Client: What is the starting design, and how does it sit on its target?

The target, Immunity protein 26 from Paenibacillus: MPKKKIESQMGDIFSIAIDDEKFCYGQIVGMDTIVIYDIVVNEGQSIEDITSSSIMFLVHTTDAYIEDGKWHLLGNAPVSENIEFPQYKTYTLDGYVIINHNSNKLRKENKVEETSLTGKKSYTPNVVEEAVKSKFIRNEETPFTQRFLYTK

The starting minibinder: GLKMMELFIQIKAKNKKGEEKTFVALFEYNESLESKEQVLEQLLEFVKRKMETIKKMKDLESVEIVIVVNDDDLEKLIKKNLNYPVKFKRR

Modelled complex:
Amino acid sequence: MPKKKIESQMGDIFSIAIDDEKFCYGQIVGMDTIVIYDIVVNEGQSIEDITSSSIMFLVHTTDAYIEDGKWHLLGNAPVSENIEFPQYKTYTLDGYVIINHNSNKLRKENKVEETSLTGKKSYTPNVVEEAVKSKFIRNEETPFTQRFLYTK
Amino acid sequence: GLKMMELFIQIKAKNKKGEEKTFVALFEYNESLESKEQVLEQLLEFVKRKMETIKKMKDLESVEIVIVVNDDDLEKLIKKNLNYPVKFKRR
Repeated sequence: MPKKKIESQMGDIFSIAIDDEKFCYGQIVGMDTIVIYDIVVNEGQSIEDITSSSIMFLVHTTDAYIEDGKWHLLGNAPVSENIEFPQYKTYTLDGYVIINHNSNKLRKENKVEETSLTGKKSYTPNVVEEAVKSKFIRNEETPFTQRFLYTK
Repeated sequence: GLKMMELFIQIKAKNKKGEEKTFVALFEYNESLESKEQVLEQLLEFVKRKMETIKKMKDLESVEIVIVVNDDDLEKLIKKNLNYPVKFKRR
């Protein structure tokens, strides 16, 4: 029997089961953009406690697992105004441009200022699940997990 | 660590006044973590969302989609399932 998918919204709070006992938590904070909070528990957590935690990851992914229920929707909270969204240097066929986290073009590349910027990369929810398990369960600090770290 | 493969897409829309919008996405994927069908679904959703935005442009003149992918099986899957003219490139 097919299940109806839910429609996700900005600010939606969700949980990811990362093993038989533990959960981590995320929030939709932009177009195809989530954060993963630096909190892992084996008991339920209030939205207030979740959103007061530090941000561990900022990741671009689709909302497919939220919509199909594999990541459990818990509620909604305002997106913090203090989130520092990165800018990216991305290739276009007309040269490099600088974009924000919603993929809006800001300007053409300025070589001096933007030589250190990286590209905006998107990942499937399966990759996000591997990242949170690698970080929270296996306590790994590898180039794979480091690509998602928020702390800059 | 995990070796990630890449799928790049650019959508460029122009109106009769010469105004244009350019949308790009770079998807990283790994065949041990997801199927090619999952990567395709992500791409189709991106195209759907951007085409909805493009349909709102006044006096739309042209839409060009370019995809860069070095995975022959994924390229075939995209050709079969993406209902827009697409230019495929390598690199």

Consultant: The structures and outcomes here are all computed predictions, not laboratory measurements. The binder's second strand pairs backbone to backbone with target Ser122. Its first strand lies against target Tyr91, Leu93 and Asp94, while its helix reaches target Thr124, Asn126 and Asp32. Each round is compared with the template, the best design so far.

Client: Binder Leu2, in a loop, rests on target Phe144. Is Leu2Ile expected to keep, gain or lose binding?

Consultant: Likely to gain, so it becomes the template. Isoleucine rests on the same ring. Its branching may fit better, though the contacts don't explain the gain.

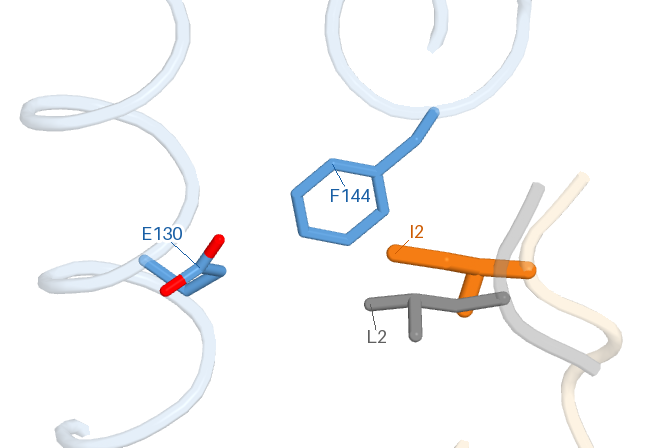
Leu2Ile near target Glu130 and Phe144, with the old side chain gray, the new one orange and target residues blue. Dashes in these pictures mark polar contacts in a single prediction; a bond that most other predictions lack is treated as absent in the text.

Client: Helix residue Leu33 lies against target Val127, Glu130 and Phe144. Would Leu33Lys tighten or loosen the predicted grip?

Consultant: Loosen it greatly. The variant has no reliable placement, perhaps because a charge suits this largely hydrophobic patch poorly.

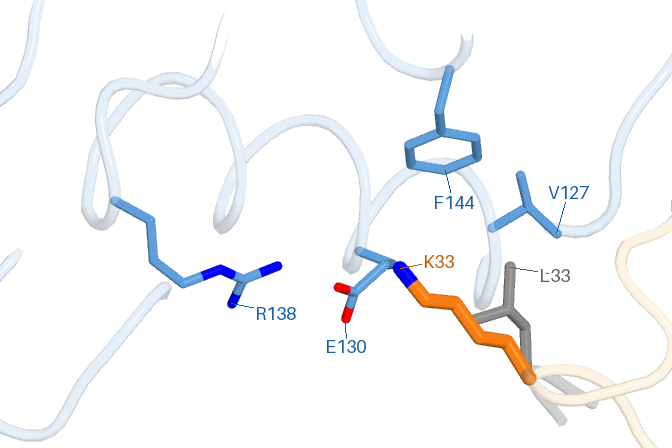
Leu33Lys laid onto the earlier pose, with target Val127, Glu130, Arg138 and Phe144.

Client: Binder Ile2 touches target Phe144, and helix residue Arg49 forms salt bridges with target Asp32 and Asp63. Tighter or looser after Ile2Pro/Arg49Gln?

Consultant: Looser, by prediction, and the pose is uncertain. Proline restricts the backbone and glutamine removes a charge, so either could be responsible.

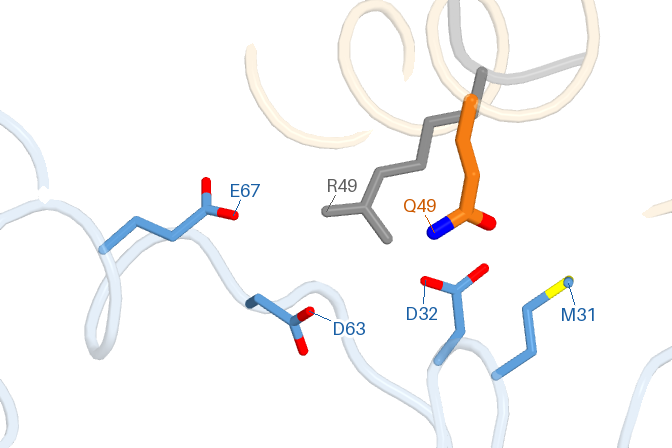
Arg49Gln with target Met31, Asp32, Asp63 and Glu67.

Client: On the second strand, Glu28 forms salt bridges with target Lys121 and Arg147 and a hydrogen bond with Tyr123. What is expected of Glu28Met?

Consultant: A gain in binding, and it is carried forward. Those polar links go, as does binder Leu26's contact with Lys121, but methionine still lies along Lys121 and Tyr123 and keeps the backbone bond to Ser122. Possibly it covers that surface without the cost of stripping water from a charge.

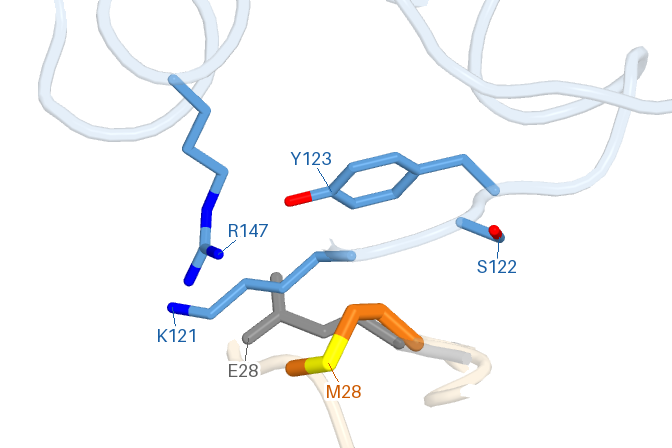
Glu28Met with target Lys121, Ser122, Tyr123 and Arg147.

Client: Binder Arg49 still pairs with target Asp32. Would Arg49Gln alone tighten or loosen the grip?

Consultant: Loosen it, in the model. Glutamine only grazes target Met31 and Asp32, which suggests this acidic spot needs arginine's charge and reach.

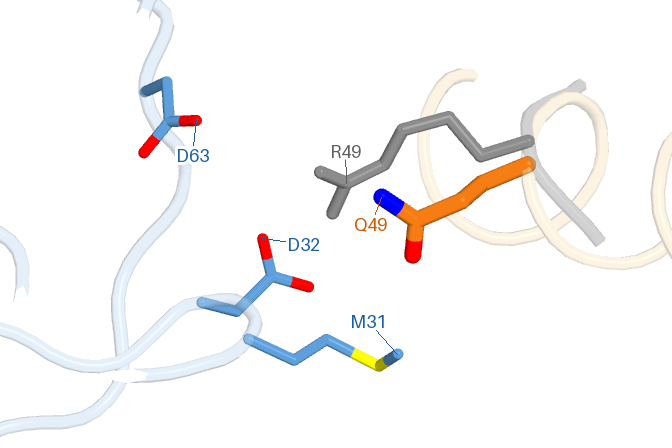
Arg49Gln with target Met31, Asp32 and Asp63.

Client: Binder Phe27 touches target Ser122. Helix residue Gln42 contacts target Thr62 and Thr124 and hydrogen-bonds to Tyr123's backbone, while binder Arg91 brushes target Tyr91. Tighter or looser after Phe27Tyr/Gln42Met/Arg91Tyr?

Consultant: Predicted tighter, and all three enter the template. Met42 nestles among target Thr61, Thr62, Tyr123 and Thr124. Binder Tyr27 stays on Ser122, and the binder's new Tyr91 makes no lasting contact. Binder Ser35 and Gln38 replace Glu34 in bonding to Thr124. Methionine's broader packing is a plausible cause, but no mutation is isolated.

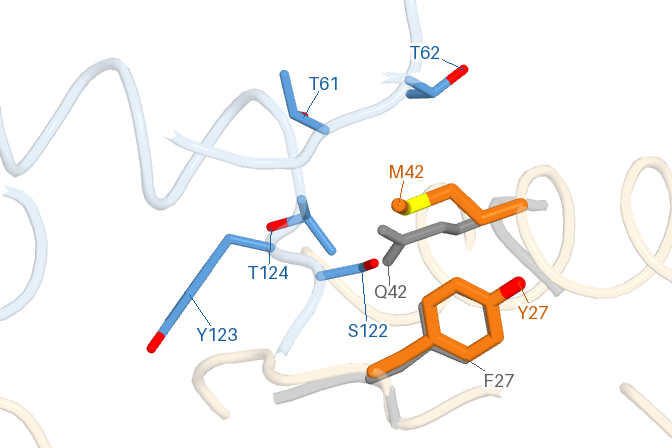
Gln42Met and Phe27Tyr with target Thr61, Thr62, Ser122, Tyr123 and Thr124.

Client: On the first strand, Lys12 forms a salt bridge with target Asp94. Is Lys12Ala expected to keep, gain or lose binding?

Consultant: Likely to lose a great deal. Alanine makes no stable contact, binder Phe8 leaves target Tyr91 and Leu93, and binder Gln10 loses its bond to Leu93's backbone. The salt bridge seems to hold this whole edge down.

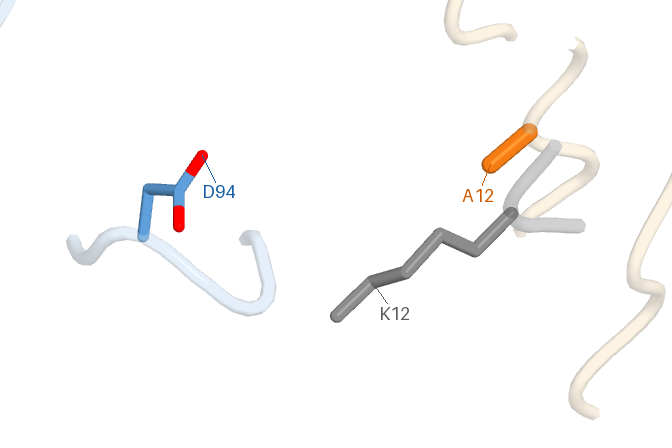
Lys12Ala with target Asp94.

Client: Binder Tyr29 skims target Thr124 and Val127. Binder Leu33 touches Asn126, Val127 and Glu130, its backbone bonding to Asn126. Would Tyr29Val/Leu33Gln tighten or loosen the grip?

Consultant: Loosen it, as modelled. Neither new residue stays on the target, although binder Glu34 and Gln38 pick up target Tyr65. A polar residue at 33 may again fit poorly, but losing the ring at 29 could also matter.

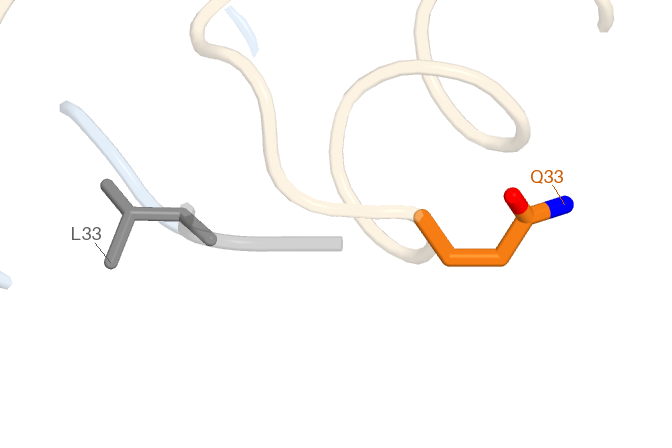
Leu33Gln, with the old binder laid onto the new pose and no target residue near enough to draw.

Client: First-strand Phe8 sits against target Tyr91 and Leu93. Tighter or looser after Phe8Ile?

Consultant: Much looser, the prediction says. Isoleucine holds neither, and binder Gln10 and Val24 lose their packing on target Leu93 and Thr92. Hydrophobicity alone seems insufficient without the ring's size and flat face.

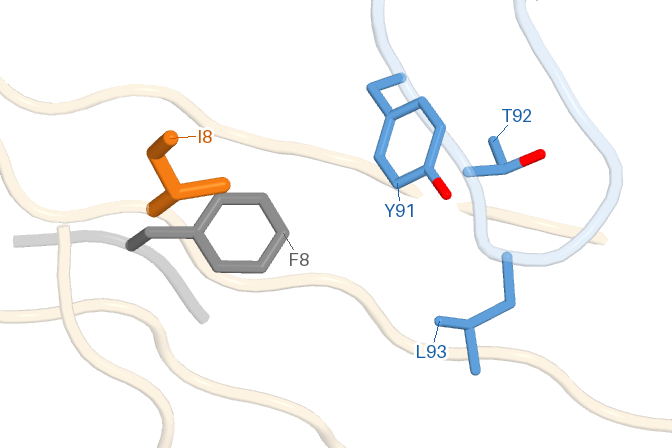
Phe8Ile with target Tyr91, Thr92 and Leu93.

Client: Phe8Val/Asn30Glu/Arg49Ser replaces that ring, a loop residue grazing target Val127, and the partner of target Asp32. What is the expectation?

Consultant: A large loss of binding, with no dependable pose. Positions 8 and 49 have each proved sensitive alone, so both are suspects, while Glu30's part can't be separated.

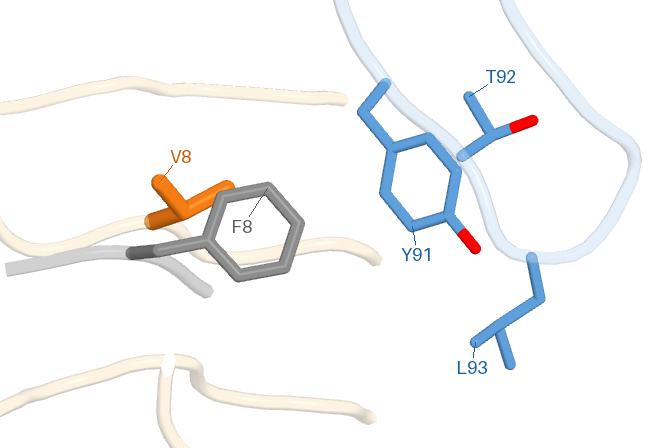
Phe8Val with target Tyr91, Thr92 and Leu93.

Client: On the second strand, Leu26 touches target Lys121 and pairs with Ser122's backbone, and Tyr27 rests on Ser122. Would Leu26Thr/Tyr27Phe tighten or loosen the grip?

Consultant: It is predicted to tighten it, giving a new template with the original Phe27 restored. Both positions keep their contacts. Binder Glu6 gains a salt bridge with Lys121, and binder Asn30 and Ser32 bond to target Asn126, though Gln38 loses its bond to Thr124. Threonine favors strands and may leave room for Glu6, but the credit belongs to the pair.

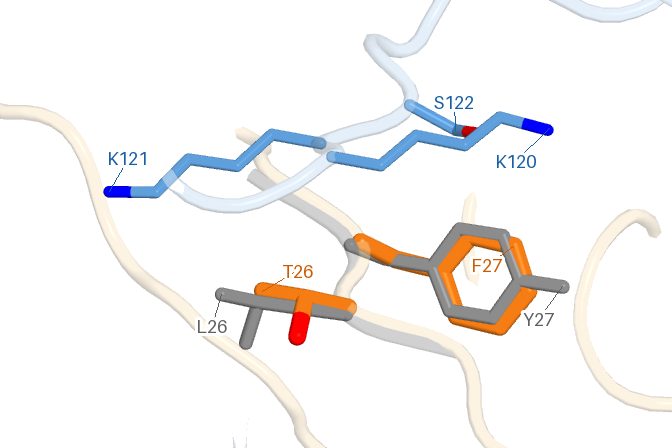
Leu26Thr and Tyr27Phe with target Lys120, Lys121 and Ser122.

Client: Binder Thr22 has no regular target contact, and third-strand Val66 touches target Leu93. Tighter or looser after Thr22Ile/Val66Thr?

Consultant: Far looser, by prediction. Ile22 just brushes target Asp94, and Thr66 still meets Leu93. Further off, binder Met28 loses a backbone bond to target Thr124, and Leu33 replaces Asn30 at Asn126 and Val127. A hydroxyl beside leucine may be unfavorable, but either mutation could be responsible.

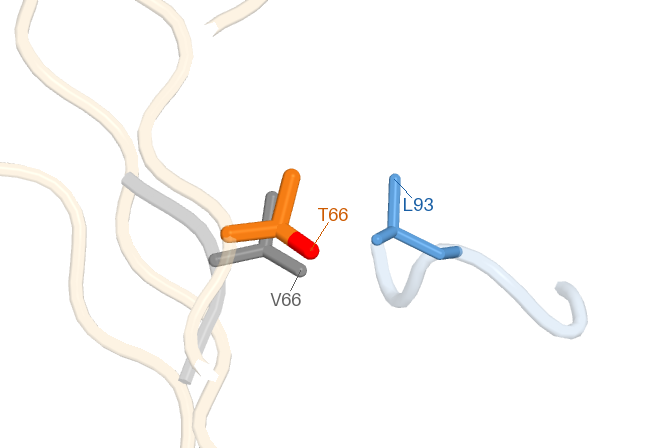
Val66Thr with target Leu93.

Client: On the second strand, Phe23 makes no lasting target contact and Val24 lies on target Thr92. Is Phe23Tyr/Val24Ala expected to keep, gain or lose binding?

Consultant: Likely to lose heavily. Tyr23 stays clear of the target, Ala24 scarcely reaches target Tyr91 and Thr92, and binder Met4 leaves target Phe144. The smaller side chain at 24 may leave a gap, though it isn't changed alone.

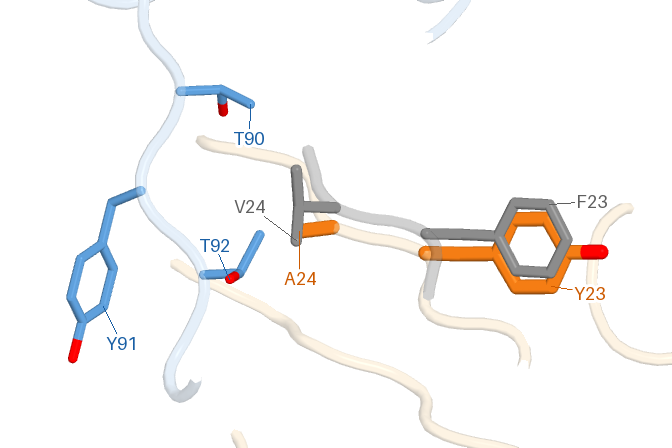
Val24Ala and Phe23Tyr with target Thr90, Tyr91 and Thr92.

Client: Binder Asn30 bonds to target Asn126 and touches Val127, while Phe23 remains off the interface. Would Phe23Tyr/Asn30Glu tighten or loosen the predicted grip?

Consultant: Neither, likely, so the template stays. Glu30 keeps both contacts and Tyr23 adds none, though binder Ser32 loses its bond to Asn126. Tyr23 looks tolerated, which points toward Val24Ala in the previous round.

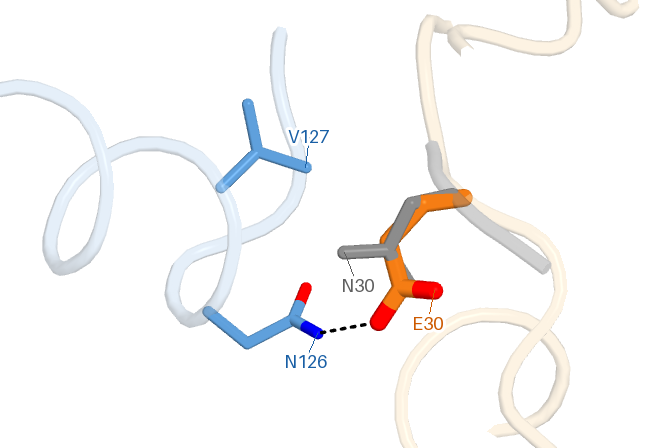
Asn30Glu with target Asn126 and Val127.

Client: Helix residue Gln38 fits against target Tyr65, Thr124, Pro125 and Asn126, hydrogen-bonding to Tyr65 and to Asn126's backbone. Tighter or looser after Gln38His?

Consultant: Much looser, as computed. Histidine keeps only the packing on Tyr65. Its rigid ring probably can't place a donor and an acceptor where glutamine's flexible amide does.

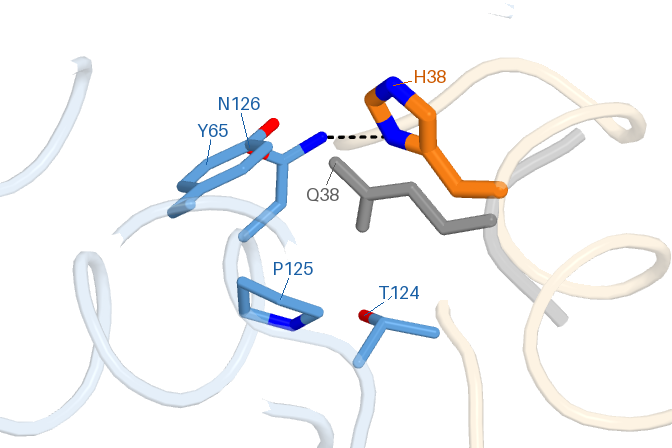
Gln38His with target Tyr65, Thr124, Pro125 and Asn126.

Client: Binder Phe8 touches target Tyr91 and Leu93, Val24 touches Thr92, and Thr22 has no firm contact. What is expected of Phe8Arg/Thr22Ile/Val24Ala?

Consultant: A large loss of binding. The pose shifts, putting Ile22 on target Thr92 and Ala24 on Thr90, while Arg8 finds no stable partner. Binder Glu6 and Gln10 lose target Lys121 and Leu93. That fits a need for the ring at 8, although all three mutations could contribute.

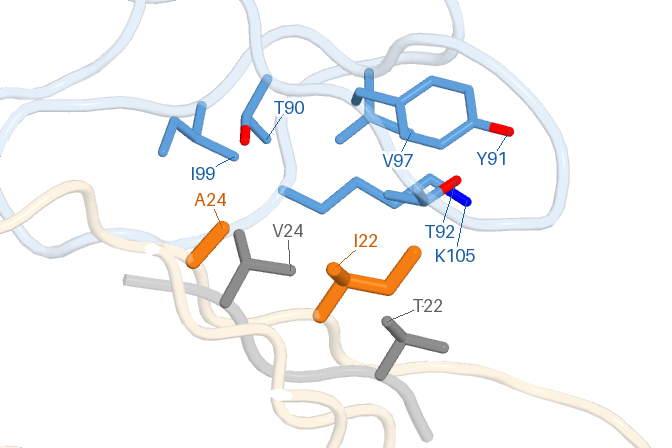
Val24Ala and Thr22Ile with target Thr90, Tyr91, Thr92, Val97, Ile99 and Lys105.

Client: Which design is best overall?

Consultant: The template carrying Leu2Ile/Leu26Thr/Glu28Met/Gln42Met/Arg91Tyr. It is predicted to bind far better than the start, with a confidently modelled interface.

Its sequence: GIKMMELFIQIKAKNKKGEEKTFVATFMYNESLESKEQVLEMLLEFVKRKMETIKKMKDLESVEIVIVVNDDDLEKLIKKNLNYPVKFKRY

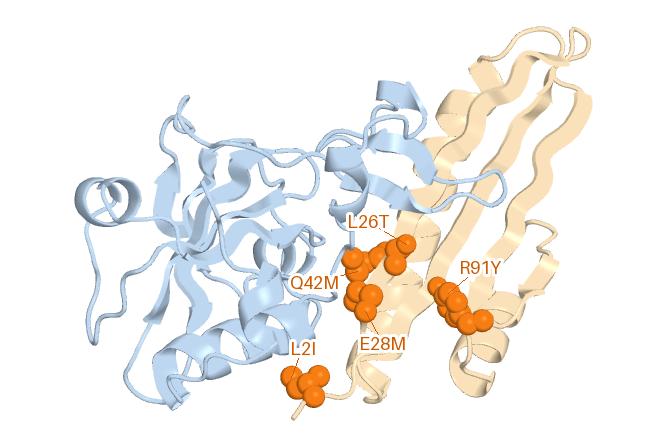
The final complex, target pale blue and binder pale orange, with side chains that differ from the start as orange spheres.

Client: So what does this target want from a binder?

Consultant: The predictions favor a strand paired with target Ser122 and Thr124, carrying methionine at binder position 28 against Lys121 and Tyr123. They favor isoleucine at 2 beside target Phe144, an aromatic ring at 8 against Tyr91 and Leu93, and glutamine at 38 between Tyr65 and Asn126. Positive side chains at binder positions 12 and 49 meet target Asp94 and Asp32.

Support for binder Met42, Thr26, Val24 and Val66 is less direct, since it comes from combined mutations, and positions 23 and 30 appear tolerant. The predictions argue against replacing the ring at 8 with a smaller aliphatic residue, removing either positive charge, putting histidine at 38, or making position 33 charged and perhaps even polar.